Mutating a minibinder against an SH2 domain-containing protein

The target is an SH2 domain-containing protein from Cyprinoidei, possibly a single domain of it.

Target sequence: MVLFFYTKDLDPQWYMGQISREEAKVSLRRVNKDGTFLVRDSSTGCTEQPYTLMVLHQQRVYNIQIRFLGNKGGYSLGSGLNGIENFSSVMDMIMHHYKTPLLLIDGIQRGGRPQRQCCLTHPAPSWPT

Starting minibinder: QNFLFDPEEEEALEELEKLMKKAEKEGFKEKEPEKYSEIKKFIKTLRESGQMSDEDLEMVKMFQEFLKAYYKKIKAQ

Every structure and binding effect described here is predicted by computation, and none is measured.

The first variant carries Gly50Leu, in a binder loop, and ranks lower than the starting design. The glycine only grazes target Asn63, Ile64, Gln65 and Ser79. Leucine lies against target Leu103 and Ile105 and forms a backbone hydrogen bond with the latter, but the binder shifts, and its Phe3, Pro7 and Phe42 lose contacts. A bulky residue here seems to fit only by disturbing the wider interface.

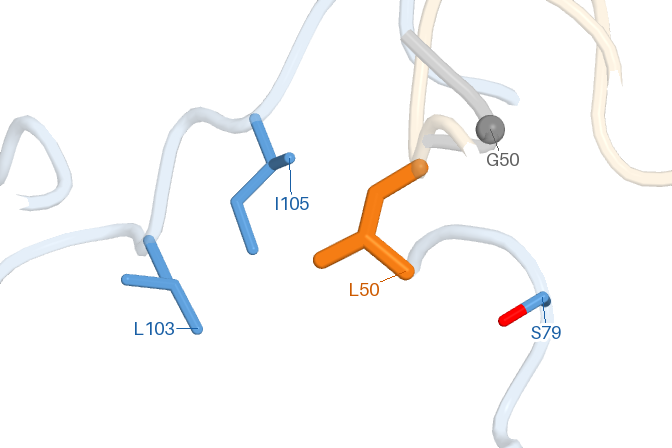
Gly50Leu near target Ser79, Leu103 and Ile105, with the old binder laid onto the new pose, the old residue gray, the new one orange and target residues blue. Dashes in these pictures mark polar contacts in a single prediction; the description keeps to bonds found in a majority of the models.

Ser53Arg, in the binder's short strand, is predicted to impair binding. Serine rests against target Tyr62, whereas the arginine variant cannot be placed reliably. The site may lack room for a long, charged side chain.

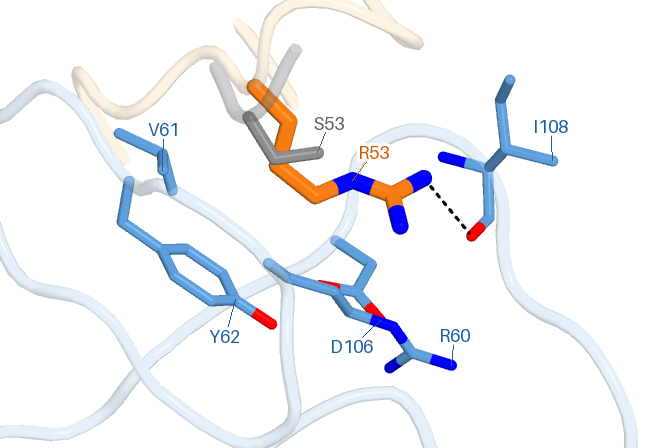
Ser53Arg with target Arg60, Val61, Tyr62, Asp106 and Ile108.

Glu34Lys and Thr45Val, both in the second helix, together leave the ranking about the same. Position 34 has no lasting target contact with either charge. Valine, similar in shape to threonine, keeps the contact with target Gly107, so the hydroxyl appears dispensable. The starting design remains the current lead.

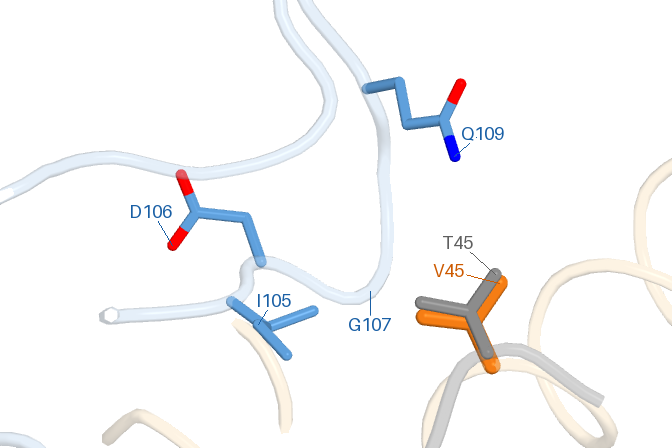
Thr45Val with target Ile105, Asp106, Gly107 and Gln109.

Met52Leu, in the strand, makes no appreciable difference in silico. Both residues hydrogen-bond to target Asn63 through their backbone, which probably explains why the side chain can be exchanged.

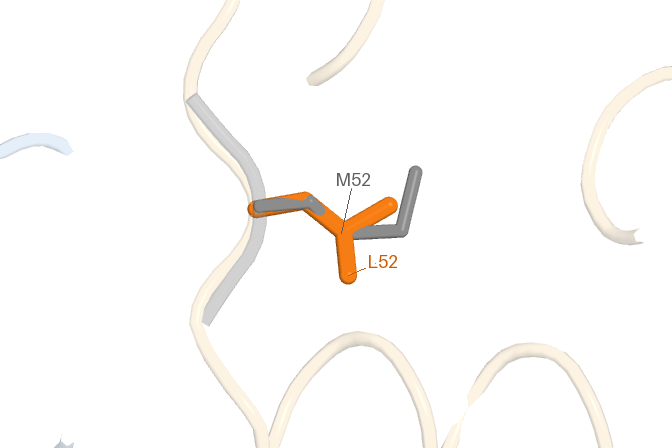
Met52Leu, with no target residue close enough to draw.

Phe42Arg, in the second helix, brings a large predicted loss. The phenylalanine ring covers target Gly107 and Ile108, and with arginine no dependable binding mode emerges. A charged group is likely a poor substitute on this nonpolar patch.

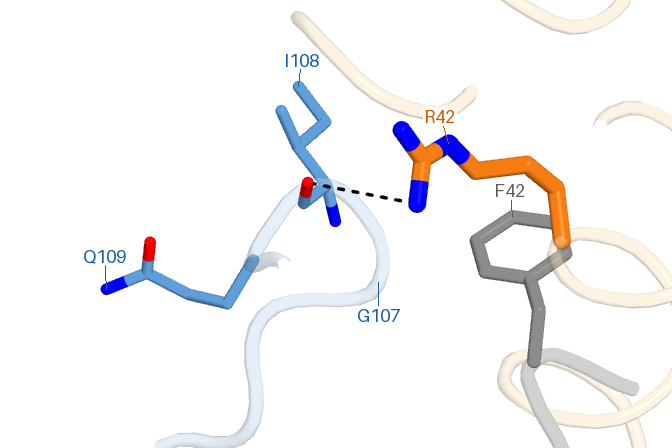
Phe42Arg with target Gly107, Ile108 and Gln109.

The variant combining Phe3Asn in the N-terminal loop with Ser49Leu in the second helix ranks far lower. In the current lead, Phe3 touches target Cys46 and Gln49, while Ser49 sits against target Ile105 and makes a backbone hydrogen bond to target Ser79. The variant's placement is uncertain, and the cause could be the missing ring, crowding at position 49, or both.

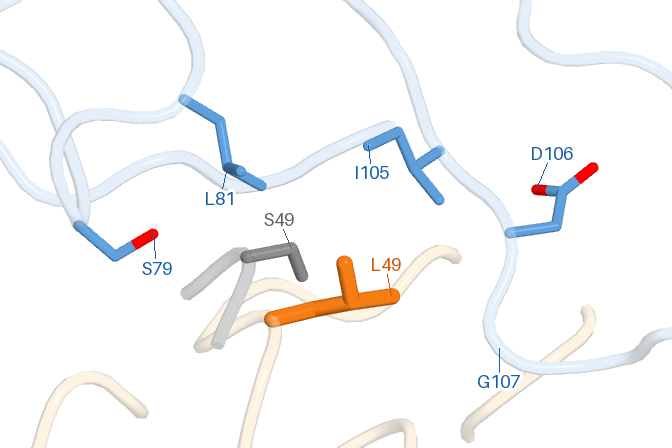
Ser49Leu with target Ser79, Leu81, Ile105, Asp106 and Gly107.

With Asp54Tyr, at the start of the third helix, the design is expected to be a weaker binder. Aspartate forms salt bridges with Arg21 and Lys25 on a target helix. Tyrosine keeps the backbone bond to target Val61 and hydrogen-bonds to target Glu22 and Lys25, but these neutral contacts apparently do not make up for the charge pairing. Binder Met59 also loses touch with target Ile108.

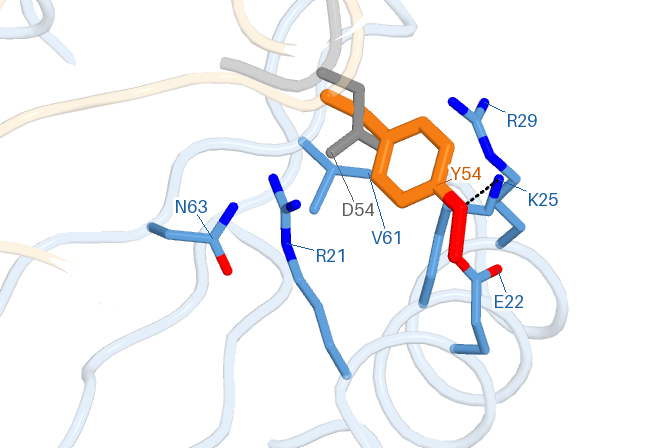
Asp54Tyr with target Arg21, Glu22, Lys25, Arg29 and Val61.

Asp56Ser, in the third helix, outperforms the current lead in silico. Aspartate hydrogen-bonds to the backbone of target Gly107 but places a negative charge beside target Asp106. The small, neutral serine settles against Asp106, as does binder Leu46, suggesting that relief of repulsion helps. The gain comes even though binder Glu55 now lies near that aspartate, Phe42 leaves target Ile108, and Asp54 loses its bridge to target Lys25. Ser56 is carried forward.

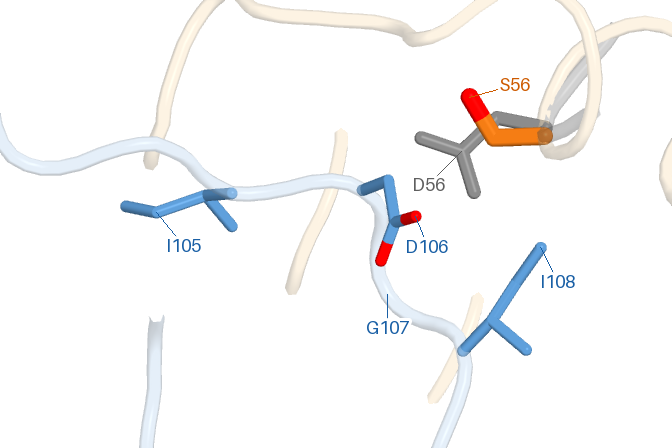
Asp56Ser with target Ile105, Asp106, Gly107 and Ile108.

Asp6Leu, in the N-terminal loop, is predicted to impair binding severely. Aspartate pairs with target Arg21, a salt bridge that leucine cannot make, and the variant has no convincing docked arrangement. This basic, polar part of the target seems to prefer a carboxylate.

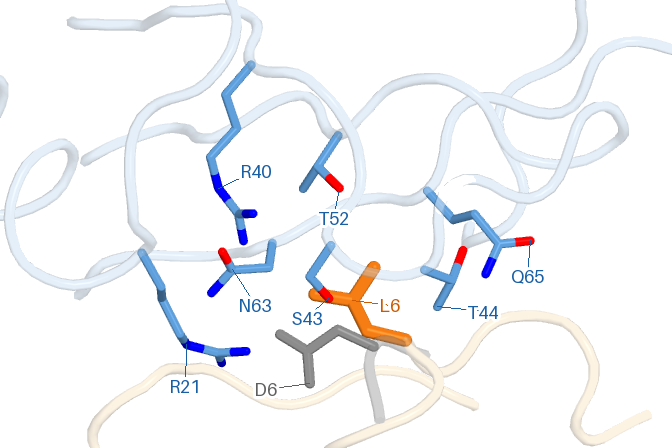
Asp6Leu with target Arg21, Arg40, Ser43, Thr44 and Asn63.

Lys73Leu, late in the third helix, ranks higher and joins the current lead. Neither residue holds a contact with the target, so local interactions do not explain the gain. Elsewhere, binder Phe3 moves from target Cys46 to Gln65 and Gly78, and binder Gly50 gains a backbone bond with Gln65. Binder Leu4 and Asp6 lose their contacts with target Ser79 and Arg21, respectively. The effect may be indirect, perhaps acting through the binder's fold.

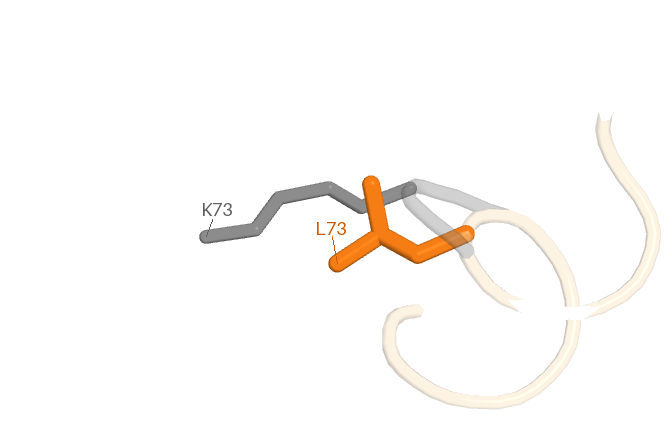
Lys73Leu, with no target residue near enough to show.

Glu14Arg in the first helix and Glu55His in the third together give a predicted gain. Position 14 makes no steady target contact before or after. At position 55, histidine gives up the salt bridge with target Arg60 but lies against both Arg60 and Ile108, and binder Lys41 now reaches target Gln109. Neither mutation is tested alone, so the credit cannot be assigned. Both enter the current lead.

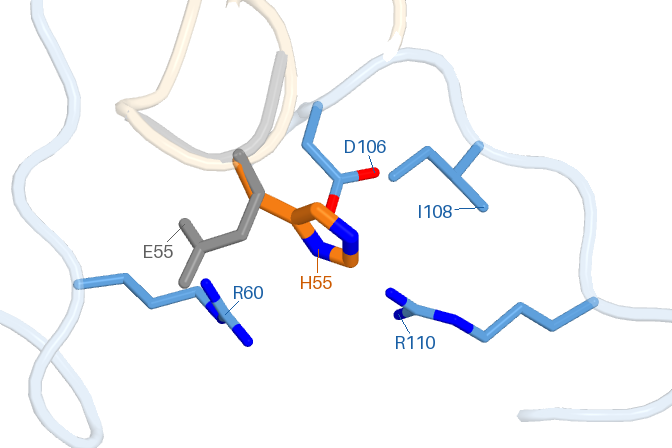
Glu55His with target Arg60, Asp106, Ile108 and Arg110.

Pro7Lys, at the start of the first helix, underperforms in silico. Proline's packing against target Ser43 gives way to a backbone hydrogen bond. The preceding loop rearranges: binder Leu4 and Phe5 gain contacts, but Gln1 releases target Arg67 and Phe3 leaves target Gln65 and Gly78. Proline's rigidity may help position this loop.

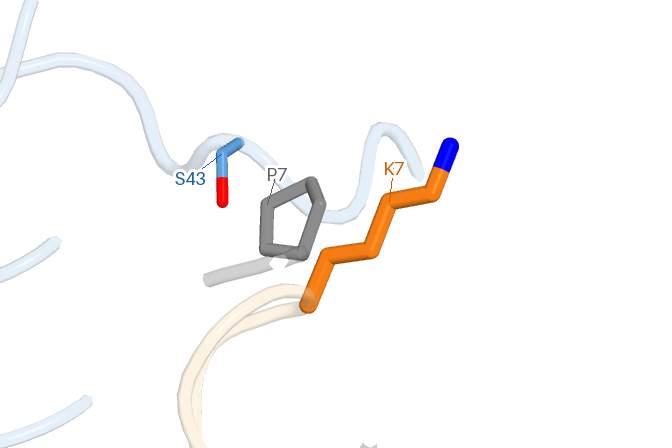
Pro7Lys beside target Ser43.

Pairing Gln51Glu in the strand with Ser56Pro in the third helix produces a large predicted loss. Gln51 nestles among target Ile64, Leu104 and Ile105 and hydrogen-bonds to the backbone of Leu103 and Ile105, while Ser56 bonds to the backbone of target Asp106. No trustworthy pose is found for the variant. Glutamate brings charge into a nonpolar setting and lacks the amide's hydrogen-bond donor, and proline removes the hydroxyl and constrains the helix. Either could be responsible.

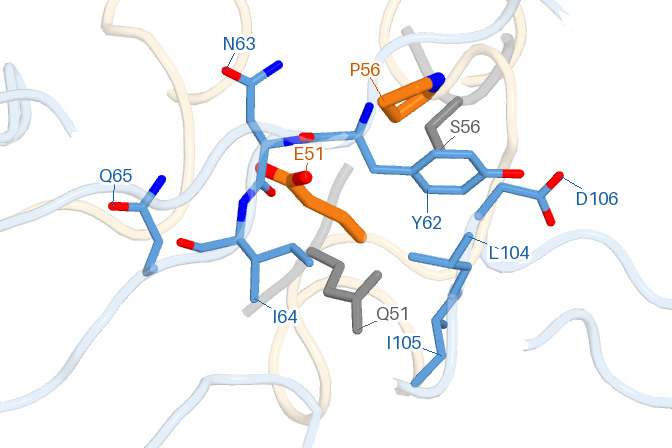
Gln51Glu and Ser56Pro laid onto the earlier design's pose, with target Tyr62, Ile64, Leu104, Ile105 and Asp106.

Tyr36His, in the second helix, ranks about level with the current lead and is not kept. Neither ring engages the target consistently, which fits the neutral result.

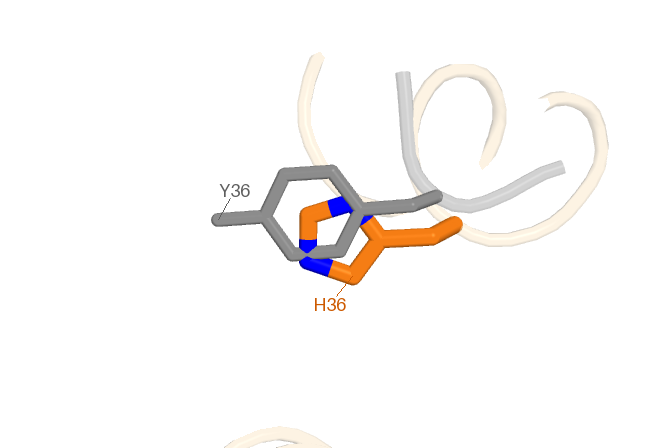
Tyr36His, with no target residue within drawing range.

Lys22Glu, in the first helix, leaves predicted binding essentially unchanged and is also set aside. Neither side chain has a stable target contact, so the charge reversal is probably too remote to matter.

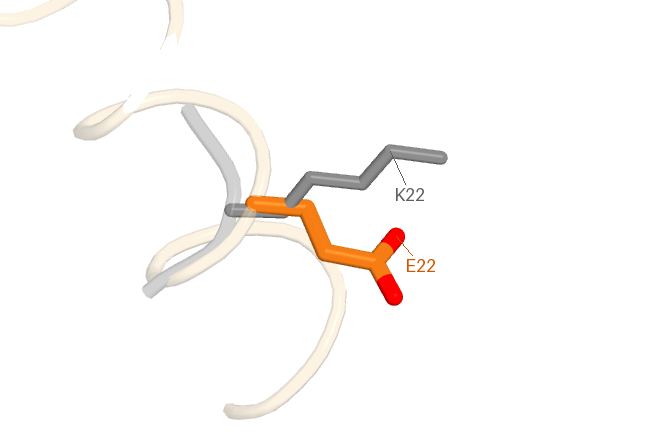
Lys22Glu, with no target residue close enough to appear.

The variant with Phe5Ser in the N-terminal loop and His55Lys in the third helix is expected to be a much weaker binder. Phe5 only brushes target Thr44 and Gln65. Serine touches target Thr52 instead, and the binder's loop loses contacts with target Gln49, Gln65 and Arg67, although others form elsewhere. Lysine loses histidine's contact with target Ile108 and puts a positive charge against target Arg60. Both a reshaped loop and repulsion are plausible causes, and this variant cannot separate them.

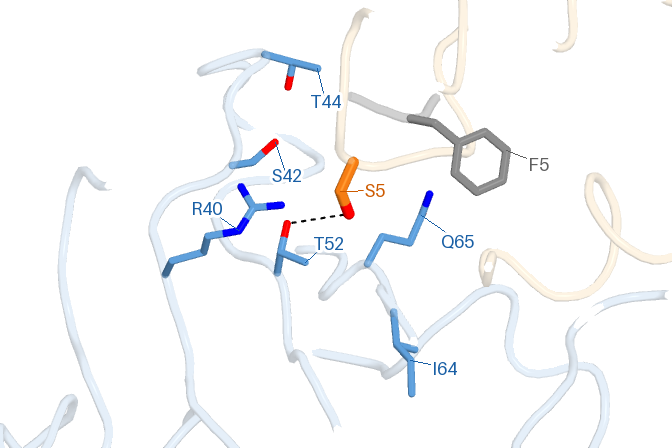
Phe5Ser with target Arg40, Ser42, Thr44, Thr52 and Gln65.

His55Asp ranks about the same as the current lead, which keeps its histidine. Aspartate trades packing against target Arg60 and Ile108 for salt bridges with target Arg60 and Arg110, while approaching the like-charged target Asp106. These effects may cancel. The tie also cautions against attributing the earlier Glu14Arg and Glu55His gain simply to removing an acid from position 55.

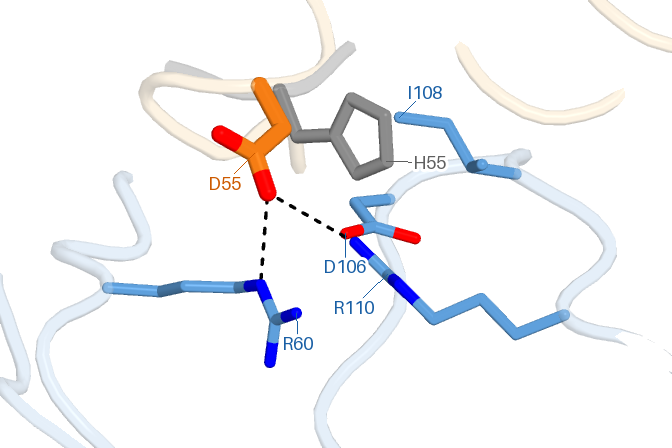
His55Asp with target Arg60, Asp106, Ile108 and Arg110.

Asp6Val in the N-terminal loop, combined with Gln51Leu in the strand, ranks lower. In the current lead, Asp6 again bridges to target Arg21 and also to Arg40, whereas valine merely rests against target Asn63 and Gln65. Leucine fits against target Tyr62, Ile64 and Leu104 but cannot make glutamine's hydrogen bonds to the target backbone. Both mutations exchange specific polar bonds for nonpolar contact, apparently a poor trade, though their separate shares are unknown.

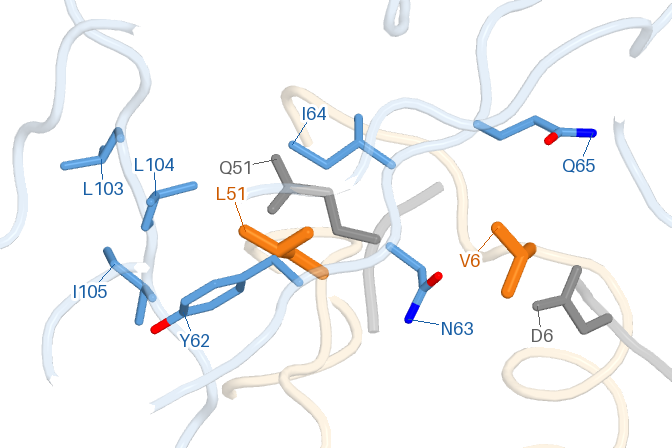
Gln51Leu and Asp6Val, with target Tyr62, Asn63, Ile64, Gln65, Leu104 and Ile105.

The best design overall carries Glu14Arg, Glu55His, Asp56Ser and Lys73Leu. It ranks far higher than the starting design, and its interface is predicted with confidence.

Final minibinder: QNFLFDPEEEEALRELEKLMKKAEKEGFKEKEPEKYSEIKKFIKTLRESGQMSDHSLEMVKMFQEFLKAYYKLIKAQ

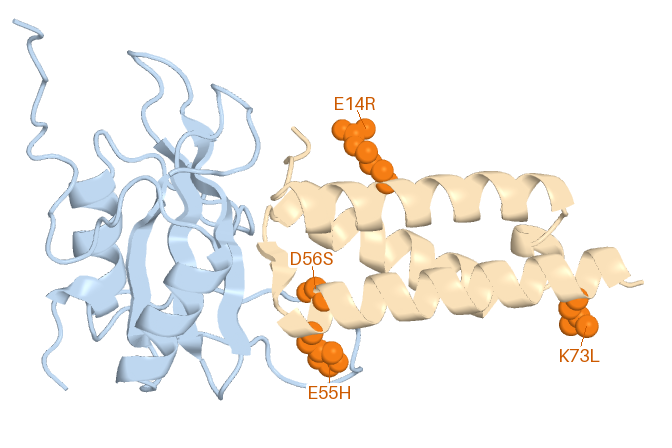
The whole final complex, with the target pale blue, the binder pale orange and side chains that differ from the start as orange spheres.

Against this target, the predictions favor a binder whose residues 50 to 54 form backbone hydrogen bonds along the target strand bearing Val61, Asn63 and Gln65. Within that segment they favor glycine at 50, a small residue at 53 and an acid at 54 facing the target's basic helix. Glutamine probably suits position 51, where it both packs and hydrogen-bonds, though it is only changed in paired mutations.

On one flank, the predictions favor an acid at binder position 6 for target Arg21 and Arg40, proline at 7, and possibly the aromatic rings at 3 and 5. On the other, they favor phenylalanine at 42 over target Gly107 and a small, neutral, polar residue at 56 beside target Asp106. Binder position 55 accepts histidine or aspartate, and 45 and 52 tolerate conservative swaps. Leucine is favored at 73 for reasons the contacts leave open.

The changes to avoid, by these predictions, are bulk at 50 or 53, arginine at 42, an acid at 56, and hydrophobic replacements for the aspartates at 6 and 54.